This target poses a mixed chemical problem. One face of a helix offers a binder mostly nonpolar side chains, which favor other nonpolar groups. Beside it lie acidic side chains, which call for positive charge, and loops whose backbone can take part in hydrogen bonds. How can one small protein satisfy all three?

The target is a nucleotidyl transferase AbiEii/AbiGii toxin family protein from Mycobacteriaceae, possibly one domain of it. The binder is an 82-residue minibinder. Structures and binding changes alike are a model's predictions; none of them has been measured.

Target sequence: MFSRAHHVRIARVLEALDAEFLANSRCYFGGGTAIALQHGEYRESRDIDLLVSDGGGYAALRERVRGPEGFKALTKLPISTLRPVTADHYGIRAVLDVDGEPIKFEIIREARIELEEPGPGDSVGGVVTLTALDMACSKLLANSDPDFSAGYGLRAAS

Starting binder sequence: RIDRLVRRAKRAFRRFVKNPSDENFRDFLRSFRELRKELRDSGVSPREIFKILSSLSREFRSTRRSFKVDKRRKFRYFREFR

The nonpolar patch centers on the target's Leu133, Ala136, Cys137, Leu140 and Leu141. Asp134, Glu114 and Glu116 supply negative charge nearby. The binder covers the site mainly with its second and third helices. Each mutant below is compared with the baseline, meaning the best design up to that point, which at first is the starting design.

## Arg61Leu with Arg79Glu

Problem: Two arginines on the binder's third helix give way, one to a nonpolar side chain and one to an acid. Does the interface need their positive charge?

Solution: With Arg61Leu and Arg79Glu, the mutant is predicted to impair binding severely. Arg61 only grazes the target's Asn143, while Leu61 rests against it; residue 79 has no steady contact before or after. The pose shifts, and Phe16 gains Tyr152. The contacts do not explain so large a loss, and the baseline stands.

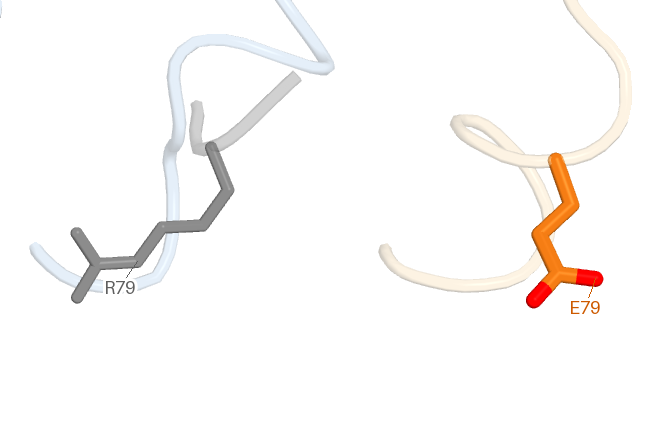
Arg79Glu, with the old side chain in gray and the new one in orange; no residue of the target, which is blue wherever drawn, is close enough to show. Only one of the repeated predictions is pictured each time, with dashes for its possible hydrogen bonds; some don't hold up in repeat predictions, and the text doesn't count them.

## Leu53Phe with Lys71His

Problem: Residue 53 sits mid-helix, facing the nonpolar patch. Can an aromatic ring replace a branched chain there, while Lys71 becomes histidine?

Solution: Leu53Phe and Lys71His leave predicted binding about the same. Phe53 meets the same target residues as Leu53 did: Ala136, Cys137 and Leu140. Residue 71 has no steady contact either way. One nonpolar group replaces another, which probably explains the tolerance, even though Phe50 loses Ile35 and Ala132. The baseline is unchanged.

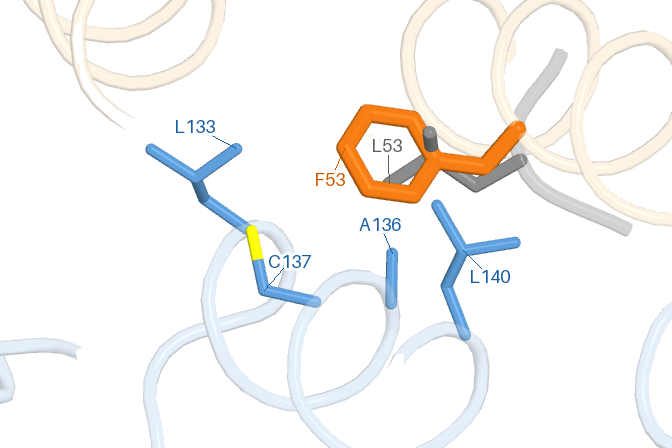
Leu53Phe beside the target's Leu133, Ala136, Cys137 and Leu140.

## Phe28Leu with Leu39Lys

Problem: Both residues lie on the binder's second helix. What happens when one nonpolar side chain shrinks and the other gains a charge?

Solution: By the model, the mutant carrying Phe28Leu and Leu39Lys is far less likely to bind. In the baseline, Phe28 lies against Leu141 and Leu39 against Leu133. The model finds no dependable placement for the mutant, so its new contacts cannot be read. A charged lysine facing nonpolar Leu133 is a plausible problem, but the pair cannot be separated. The baseline remains.

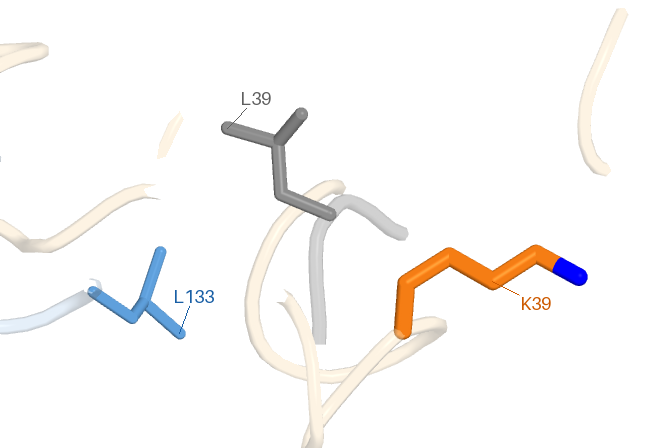
Leu39Lys near the target's Leu133, with the mutant laid onto the earlier pose.

## Leu56Gln with Arg64Tyr

Problem: Helix 3 runs from the nonpolar patch toward more polar ground. Can it take a polar group at 56 and an aromatic one at 64?

Solution: Leu56Gln with Arg64Tyr makes a poorer predicted binder. Leu56 sits on Leu140, which Gln56 hardly reaches, and Leu53 and Ser57 lose that same leucine. Tyr64 gains Asn143, where Arg64 had no steady partner. The likely reason for the loss is a polar side chain set against a nonpolar one. Neither edit is kept.

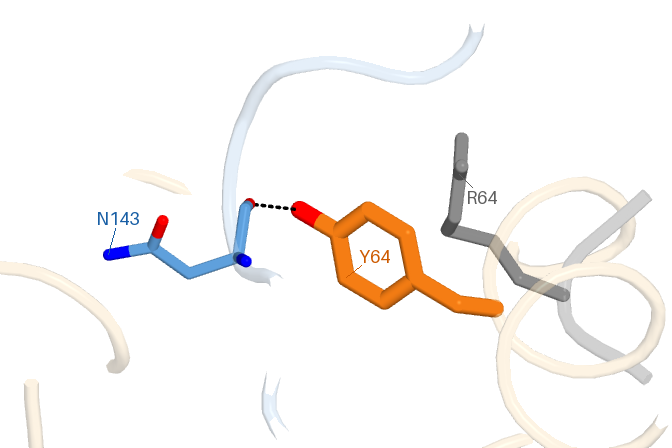
Arg64Tyr beside the target's Asn143.

## Leu29Val with Leu39Phe

Problem: Here both replacements on helix 2 stay nonpolar, one smaller and one larger. Is being nonpolar enough?

Solution: Apparently not: Leu29Val and Leu39Phe together are predicted to weaken binding greatly. Leu29 lies along the target's Arg112, and the shorter Val29 scarcely meets it. Phe39 still covers Leu133. Arg40 even gains a salt bridge with Glu116, but Leu53 and Ser57 lose Leu140. Valine's smaller size may matter, though the pair hides each edit's share. The baseline holds.

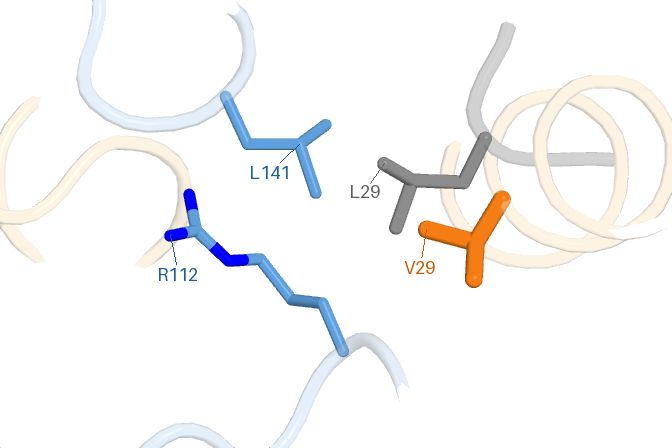
Leu29Val near the target's Arg112 and Leu141.

## Leu29Phe with Phe75Glu

Problem: If a smaller residue at 29 comes with a loss, does a larger one help? Phe75, far along helix 3, becomes glutamate in the same mutant.

Solution: The mutant with Leu29Phe and Phe75Glu is a much poorer predicted binder. Phe29 keeps Arg112 and adds Leu141, but the pose shifts and neighboring Phe28 gives up its own hold on Leu141. Residue 75 has no steady contact before or after. Perhaps the bulkier ring crowds its neighbor. The baseline does not change.

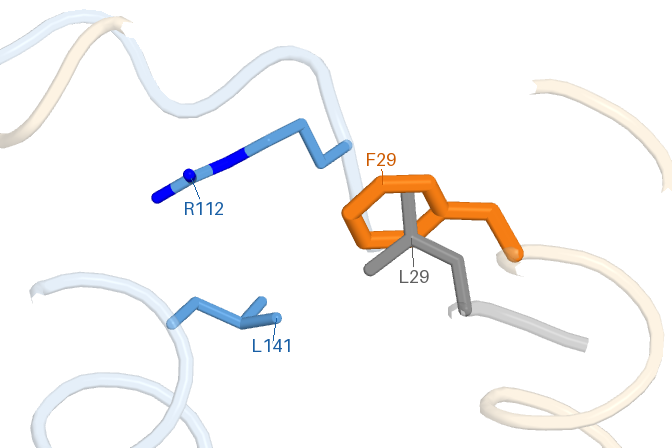
Leu29Phe beside the target's Arg112 and Leu141.

## Arg36Lys with Leu53Met

Problem: Residue 36 must serve acidic and nonpolar neighbors at once. Can lysine do arginine's work, with methionine at 53?

Solution: Arg36Lys plus Leu53Met is predicted to improve binding, and both edits enter the baseline. Arg36 bonds to the backbone of Glu114 and pairs with Asp134. Lys36 keeps both and adds a salt bridge with Glu116, though it gives up Ile113. Met53 retains Ala136 and Leu140 but not Cys137, and Arg40 also gains a salt bridge with Glu116. Extra charge pairing may explain the gain, but the edits are not isolated.

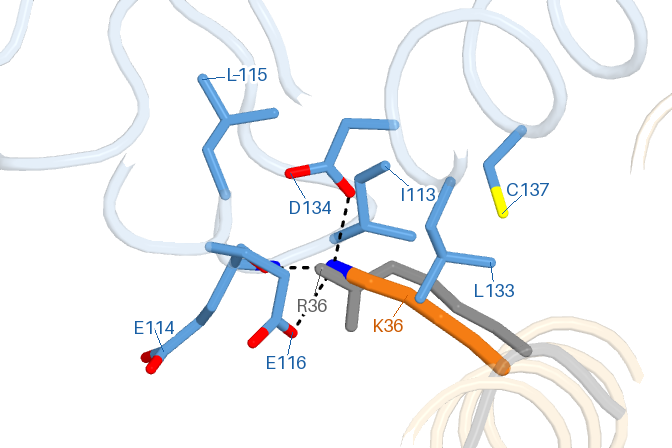
Arg36Lys among the target's Ile113, Glu114, Leu115, Glu116, Leu133, Asp134 and Cys137.

## Arg33Lys with Arg40Leu

Problem: Two more arginines line helix 2. Can one become lysine and the other lose its charge altogether?

Solution: Arg33Lys and Arg40Leu are predicted to impair binding. Arg33 hydrogen-bonds to the backbone of Arg112; Lys33 instead leans on Ile113. Leu40 still covers Glu116 and Leu133, but an uncharged side chain cannot keep the salt bridge with Glu116, a likely part of the loss. New contacts from Phe78 do not make up for it. The baseline keeps both arginines.

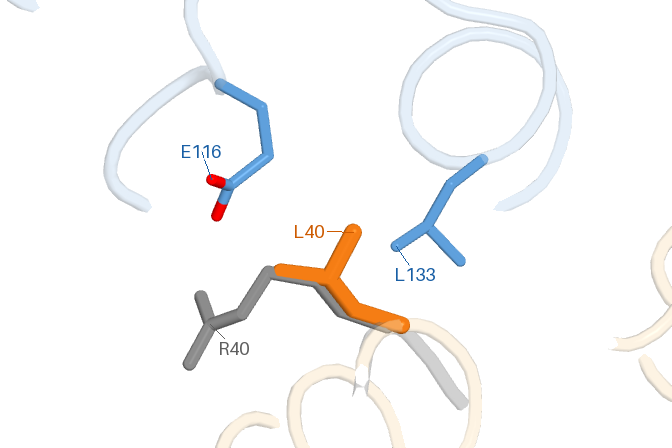
Arg40Leu beside the target's Glu116 and Leu133.

## Phe13Tyr with Lys71Ala

Problem: Helix 1 reaches the target's Ser144 with an aromatic ring. Does a hydroxyl on that ring help, while Lys71 is cut back to alanine?

Solution: With Phe13Tyr and Lys71Ala, the mutant is more likely to bind, by the model, and both edits join the baseline. Tyr13 stays against Ser144 and adds a hydrogen bond to its backbone. Residue 71 has no steady contact before or after. The added polar group is the likelier source of the gain, although Phe50 loses Met135 and Ser57 loses Leu140.

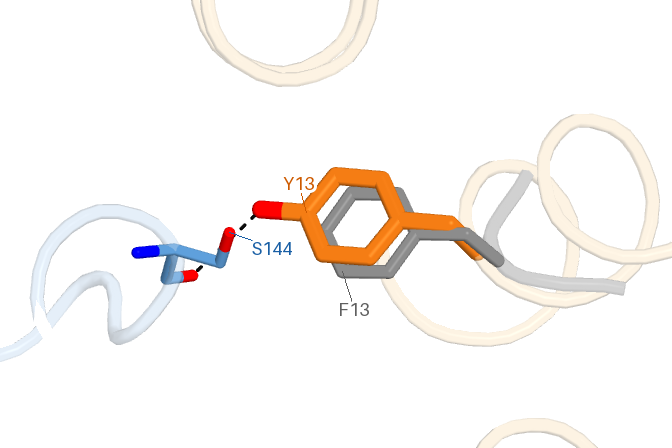
Phe13Tyr beside the target's Ser144.

## Phe60Val with Arg61Lys

Problem: Phe60 is a large nonpolar residue on helix 3. Can a small one take its place, with lysine for arginine next door?

Solution: Phe60Val with Arg61Lys is predicted to weaken binding greatly. Phe60 covers Leu140; Val60 meets Ser144 instead. Lys61 gains Asn143, Ser57 gains a hydrogen bond to Asn143, and the pose shifts. Valine's smaller nonpolar surface may be the trouble, but this pair alone cannot settle it. The baseline stays put.

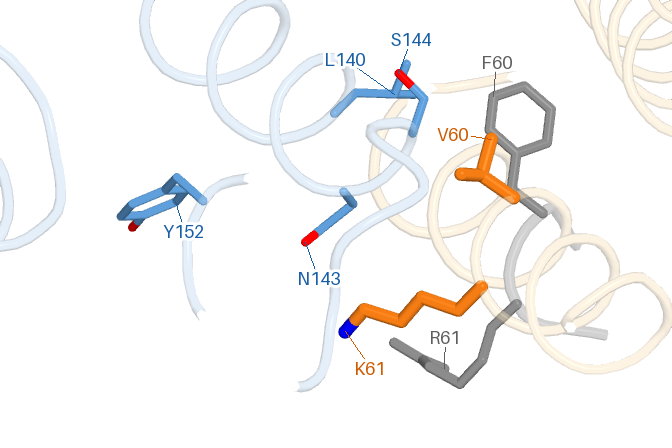
Phe60Val and Arg61Lys near the target's Leu140, Asn143, Ser144 and Tyr152.

## Phe50Trp with Arg61Lys

Problem: Arg61Lys returns, now beside a larger aromatic residue at 50. Does more ring surface bring more binding?

Solution: Phe50Trp and Arg61Lys make no real difference to predicted binding. Phe50 touches Ala136, whereas Trp50 also reaches Ile35, Met135 and Lys139. Residue 61 has no steady partner before or after. More contact brings no predicted gain, and the contacts do not say why. The result does suggest that Arg61Lys is not the main fault in the previous mutant. The baseline carries on.

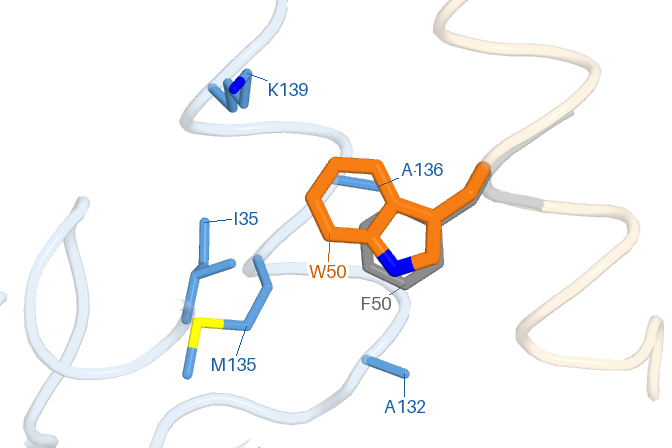
Phe50Trp among the target's Ile35, Ala132, Met135, Ala136 and Lys139.

## Arg8Asn with Phe50Trp

Problem: The same tryptophan now comes with a change on helix 1, where a charge becomes a neutral polar group. Does the new partner matter?

Solution: Arg8Asn with Phe50Trp again gives a mutant on a par with the baseline, by the model. Trp50 makes the same wider set of contacts as before, and residue 8 has no steady contact in either form. The pose shifts and Phe25 gains Arg112. Aromatic character is kept at 50, which may be why the swap is tolerated. Neither edit is adopted.

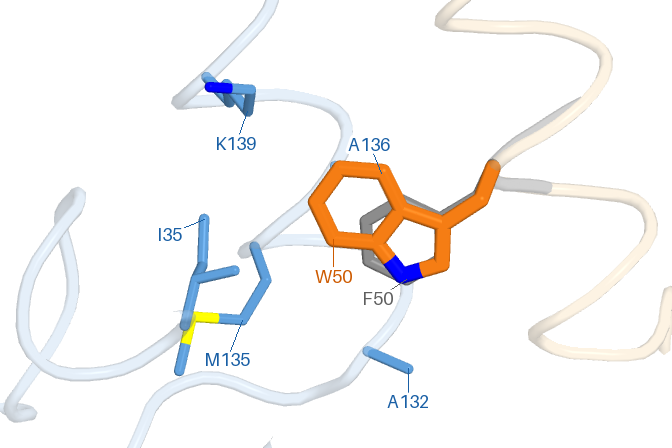
Phe50Trp, here paired with Arg8Asn, among the target's Ile35, Ala132, Met135, Ala136 and Lys139.

## Arg79Lys with Arg82Leu

Problem: At the binder's far end, one arginine keeps its charge as lysine and the other loses it. How much does this edge count?

Solution: Arg79Lys and Arg82Leu leave predicted binding essentially level. Arg79 has no steady contact, and Lys79 just brushes Tyr90. Arg82 is equally marginal at Tyr90, and Leu82 adds only a glancing touch on Arg109. With so little contact to lose, a small effect is unsurprising, even as the pose shifts. The baseline is kept.

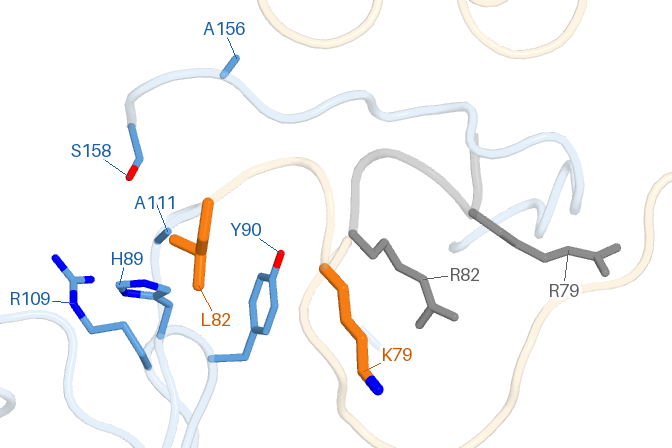
Arg79Lys and Arg82Leu near the target's His89, Tyr90, Arg109, Ala111, Ala156 and Ser158.

## Lys36Ser with Arg82His

Problem: Lys36 stands among acidic residues. What if it becomes a short, neutral serine while Arg82 becomes histidine?

Solution: The mutant with Lys36Ser and Arg82His is far less likely to bind, by the model. Lys36 bonds to the backbone of Glu114 and pairs with Glu116 and Asp134; Ser36 loses all of this and just skims Leu133 and Cys137. His82 gains His89. Serine has no charge to offer the acids, a probable reason for the loss. The baseline retains Lys36.

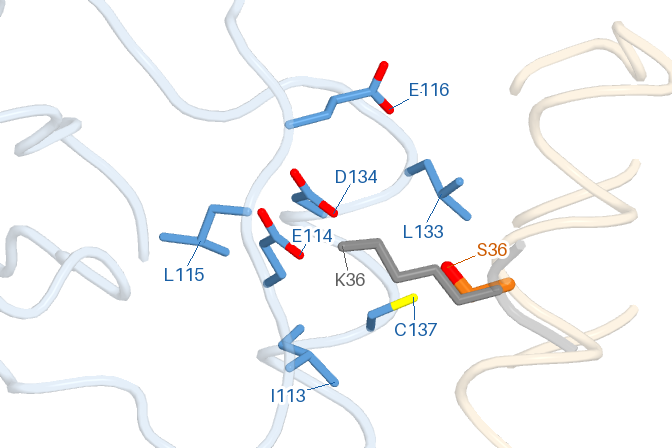
Lys36Ser among the target's Ile113, Glu114, Leu115, Glu116, Leu133, Asp134 and Cys137.

## Phe32Met with Ile49Met

Problem: Phe32 and Ile49 face the nonpolar patch from two helices. Can flexible methionines fill both places?

Solution: Phe32Met and Ile49Met are predicted to impair binding severely. Phe32 spans Ile113, Cys137, Leu140 and Leu141, of which Met32 holds only Leu140. Met49 still covers Leu133, but the pose shifts and Pro46 loses Ala132. Losing the broad aromatic ring at 32 is a reasonable suspect, not a proven one. The baseline is untouched.

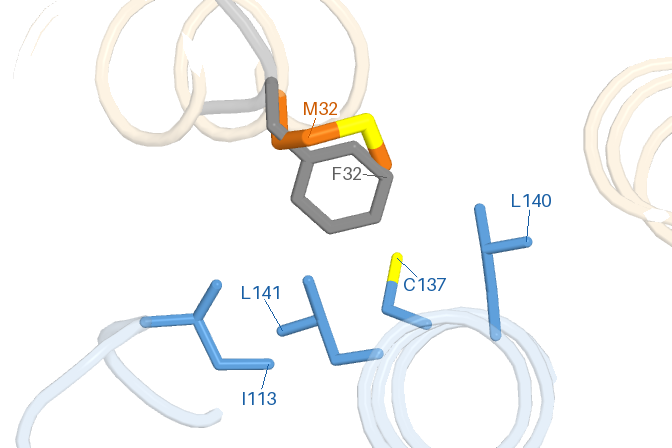
Phe32Met among the target's Ile113, Cys137, Leu140 and Leu141.

## Arg64Gln with Phe75Lys

Problem: Arg64 works near a polar turn of the target. Is its charge needed, or only its polarity? Phe75 becomes lysine alongside.

Solution: Arg64Gln and Phe75Lys produce no clear change in predicted binding. Arg64 hydrogen-bonds to the backbone of Asn143, and Gln64 does so to that of Ser144; both touch Pro146. Phe75 has only a faint contact with Asp147, which Lys75 lacks. A neutral polar group seems able to stand in for the charged one. The baseline still keeps Arg64.

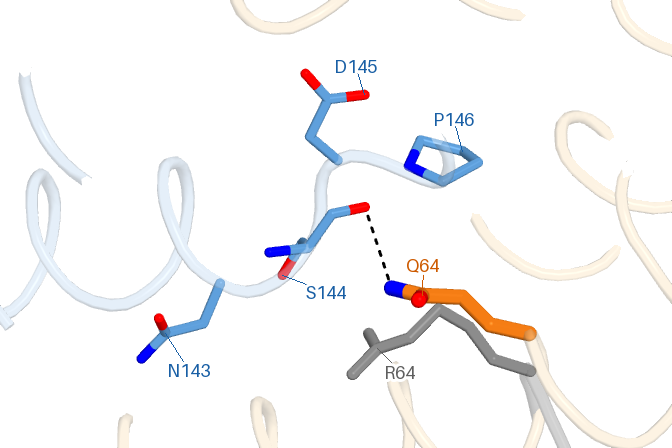
Arg64Gln near the target's Asn143, Ser144, Asp145 and Pro146.

## Leu39Trp with Ser57Ile

Problem: Two edits now add nonpolar bulk, one on each main helix. Does a nonpolar patch reward every such addition?

Solution: Leu39Trp with Ser57Ile is a much poorer predicted binder. Trp39 keeps Leu133 and adds Leu140, while Ile57 sits firmly on Leu140 and Asn143, which Ser57 only grazes. Yet the pose shifts, Phe28 loses Leu141 and Pro46 loses Ala132. The added bulk may disturb the fit around it, though which edit does so is unclear. The baseline stays.

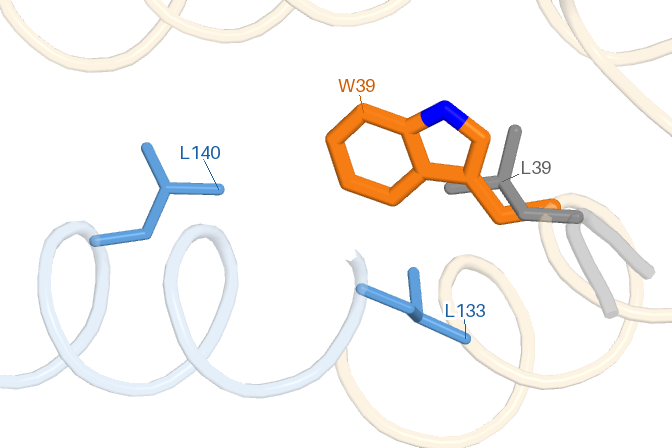
Leu39Trp beside the target's Leu133 and Leu140.

## Leu29Asp with Ile49Leu

Problem: Leu29 lies near the target's Arg112. Could an acid there exploit the positive charge, with leucine at 49?

Solution: Leu29Asp and Ile49Leu are predicted to weaken binding greatly. Asp29 makes no steady contact, so the hoped-for pairing with Arg112 does not appear. Leu49 keeps Leu133 and adds Ala136, but Pro46 loses Ala132. The likeliest reason is that aspartate gives up leucine's nonpolar surface, though the shared change at 49 leaves doubt. The baseline is not altered.

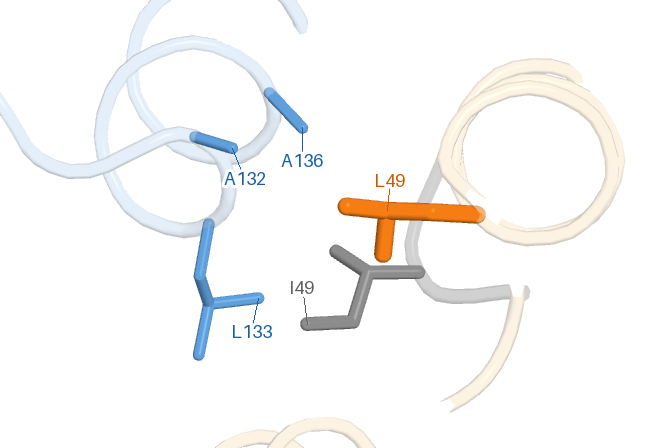
Ile49Leu near the target's Ala132, Leu133 and Ala136.

## Arg33Phe with Arg40Tyr

Problem: The two helix 2 arginines change again, this time to aromatic residues. Can rings replace charge here?

Solution: Arg33Phe with Arg40Tyr is predicted to impair binding severely. Arg33 bonds to the backbones of Ala111 and Arg112; Phe33 lies on Glu114 instead. Tyr40 covers Glu116 and Leu133 but has no salt bridge with Glu116. The pose shifts, and Tyr13 no longer rests against Ser144. The loss of positive charge beside an acid probably contributes. The baseline is retained.

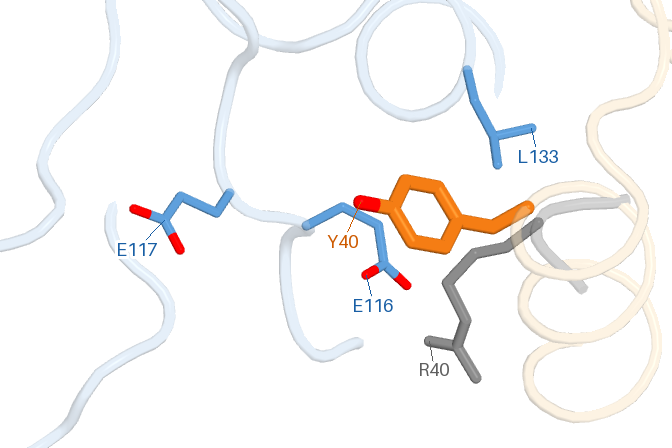
Arg40Tyr near the target's Glu116, Glu117 and Leu133.

## What this target wants from a binder

The best design overall is the baseline formed by Phe13Tyr with Lys71Ala, on top of Arg36Lys with Leu53Met. It is a better predicted binder than the starting design.

Final binder sequence: RIDRLVRRAKRAYRRFVKNPSDENFRDFLRSFRELKKELRDSGVSPREIFKIMSSLSREFRSTRRSFKVDARRKFRYFREFR

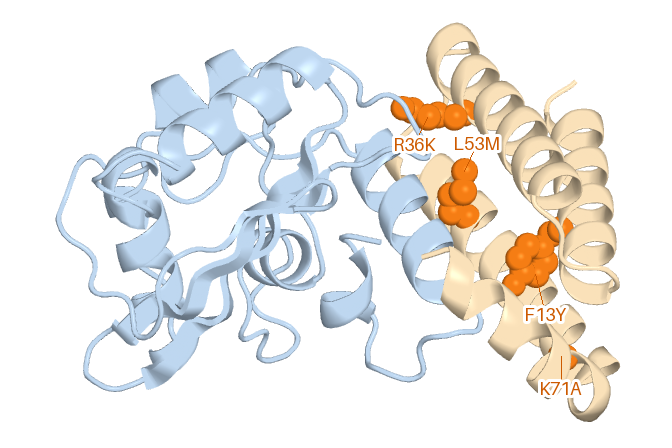
The whole final complex, with the target in pale blue, the binder in pale orange, and the side chains that differ from the start as orange spheres.

The predictions favor a closely fitted nonpolar core. Binder residues 28, 29, 32, 39, 49, 56 and 60 carry much of it, and every mutant that changes one of them is predicted to bind less well. Leu29 and Leu39 look especially exacting: smaller, larger and charged replacements all appear in losing pairs, so nonpolar character alone is not enough. Positions 50 and 53 are more forgiving, provided the side chain stays large and nonpolar.

Around that core, the predictions favor positive charge facing the target's acids. Lysine suits 36, where it can reach Glu114, Glu116 and Asp134, and serine does not appear to. Arginine is the safer choice at 33 and 40, although those two always change together. Tyrosine at 13 and a polar side chain at 64 suit the backbone near Asn143 and Ser144.

What should a designer avoid? Polar groups against Leu140, neutral ones among the acids, and bulk added merely to gain contacts. The far end of helix 3 matters less, but not never: Arg79Lys sits in a neutral pair, Arg79Glu in a badly losing one. Since every mutant joins two edits, these remain leanings, not proofs.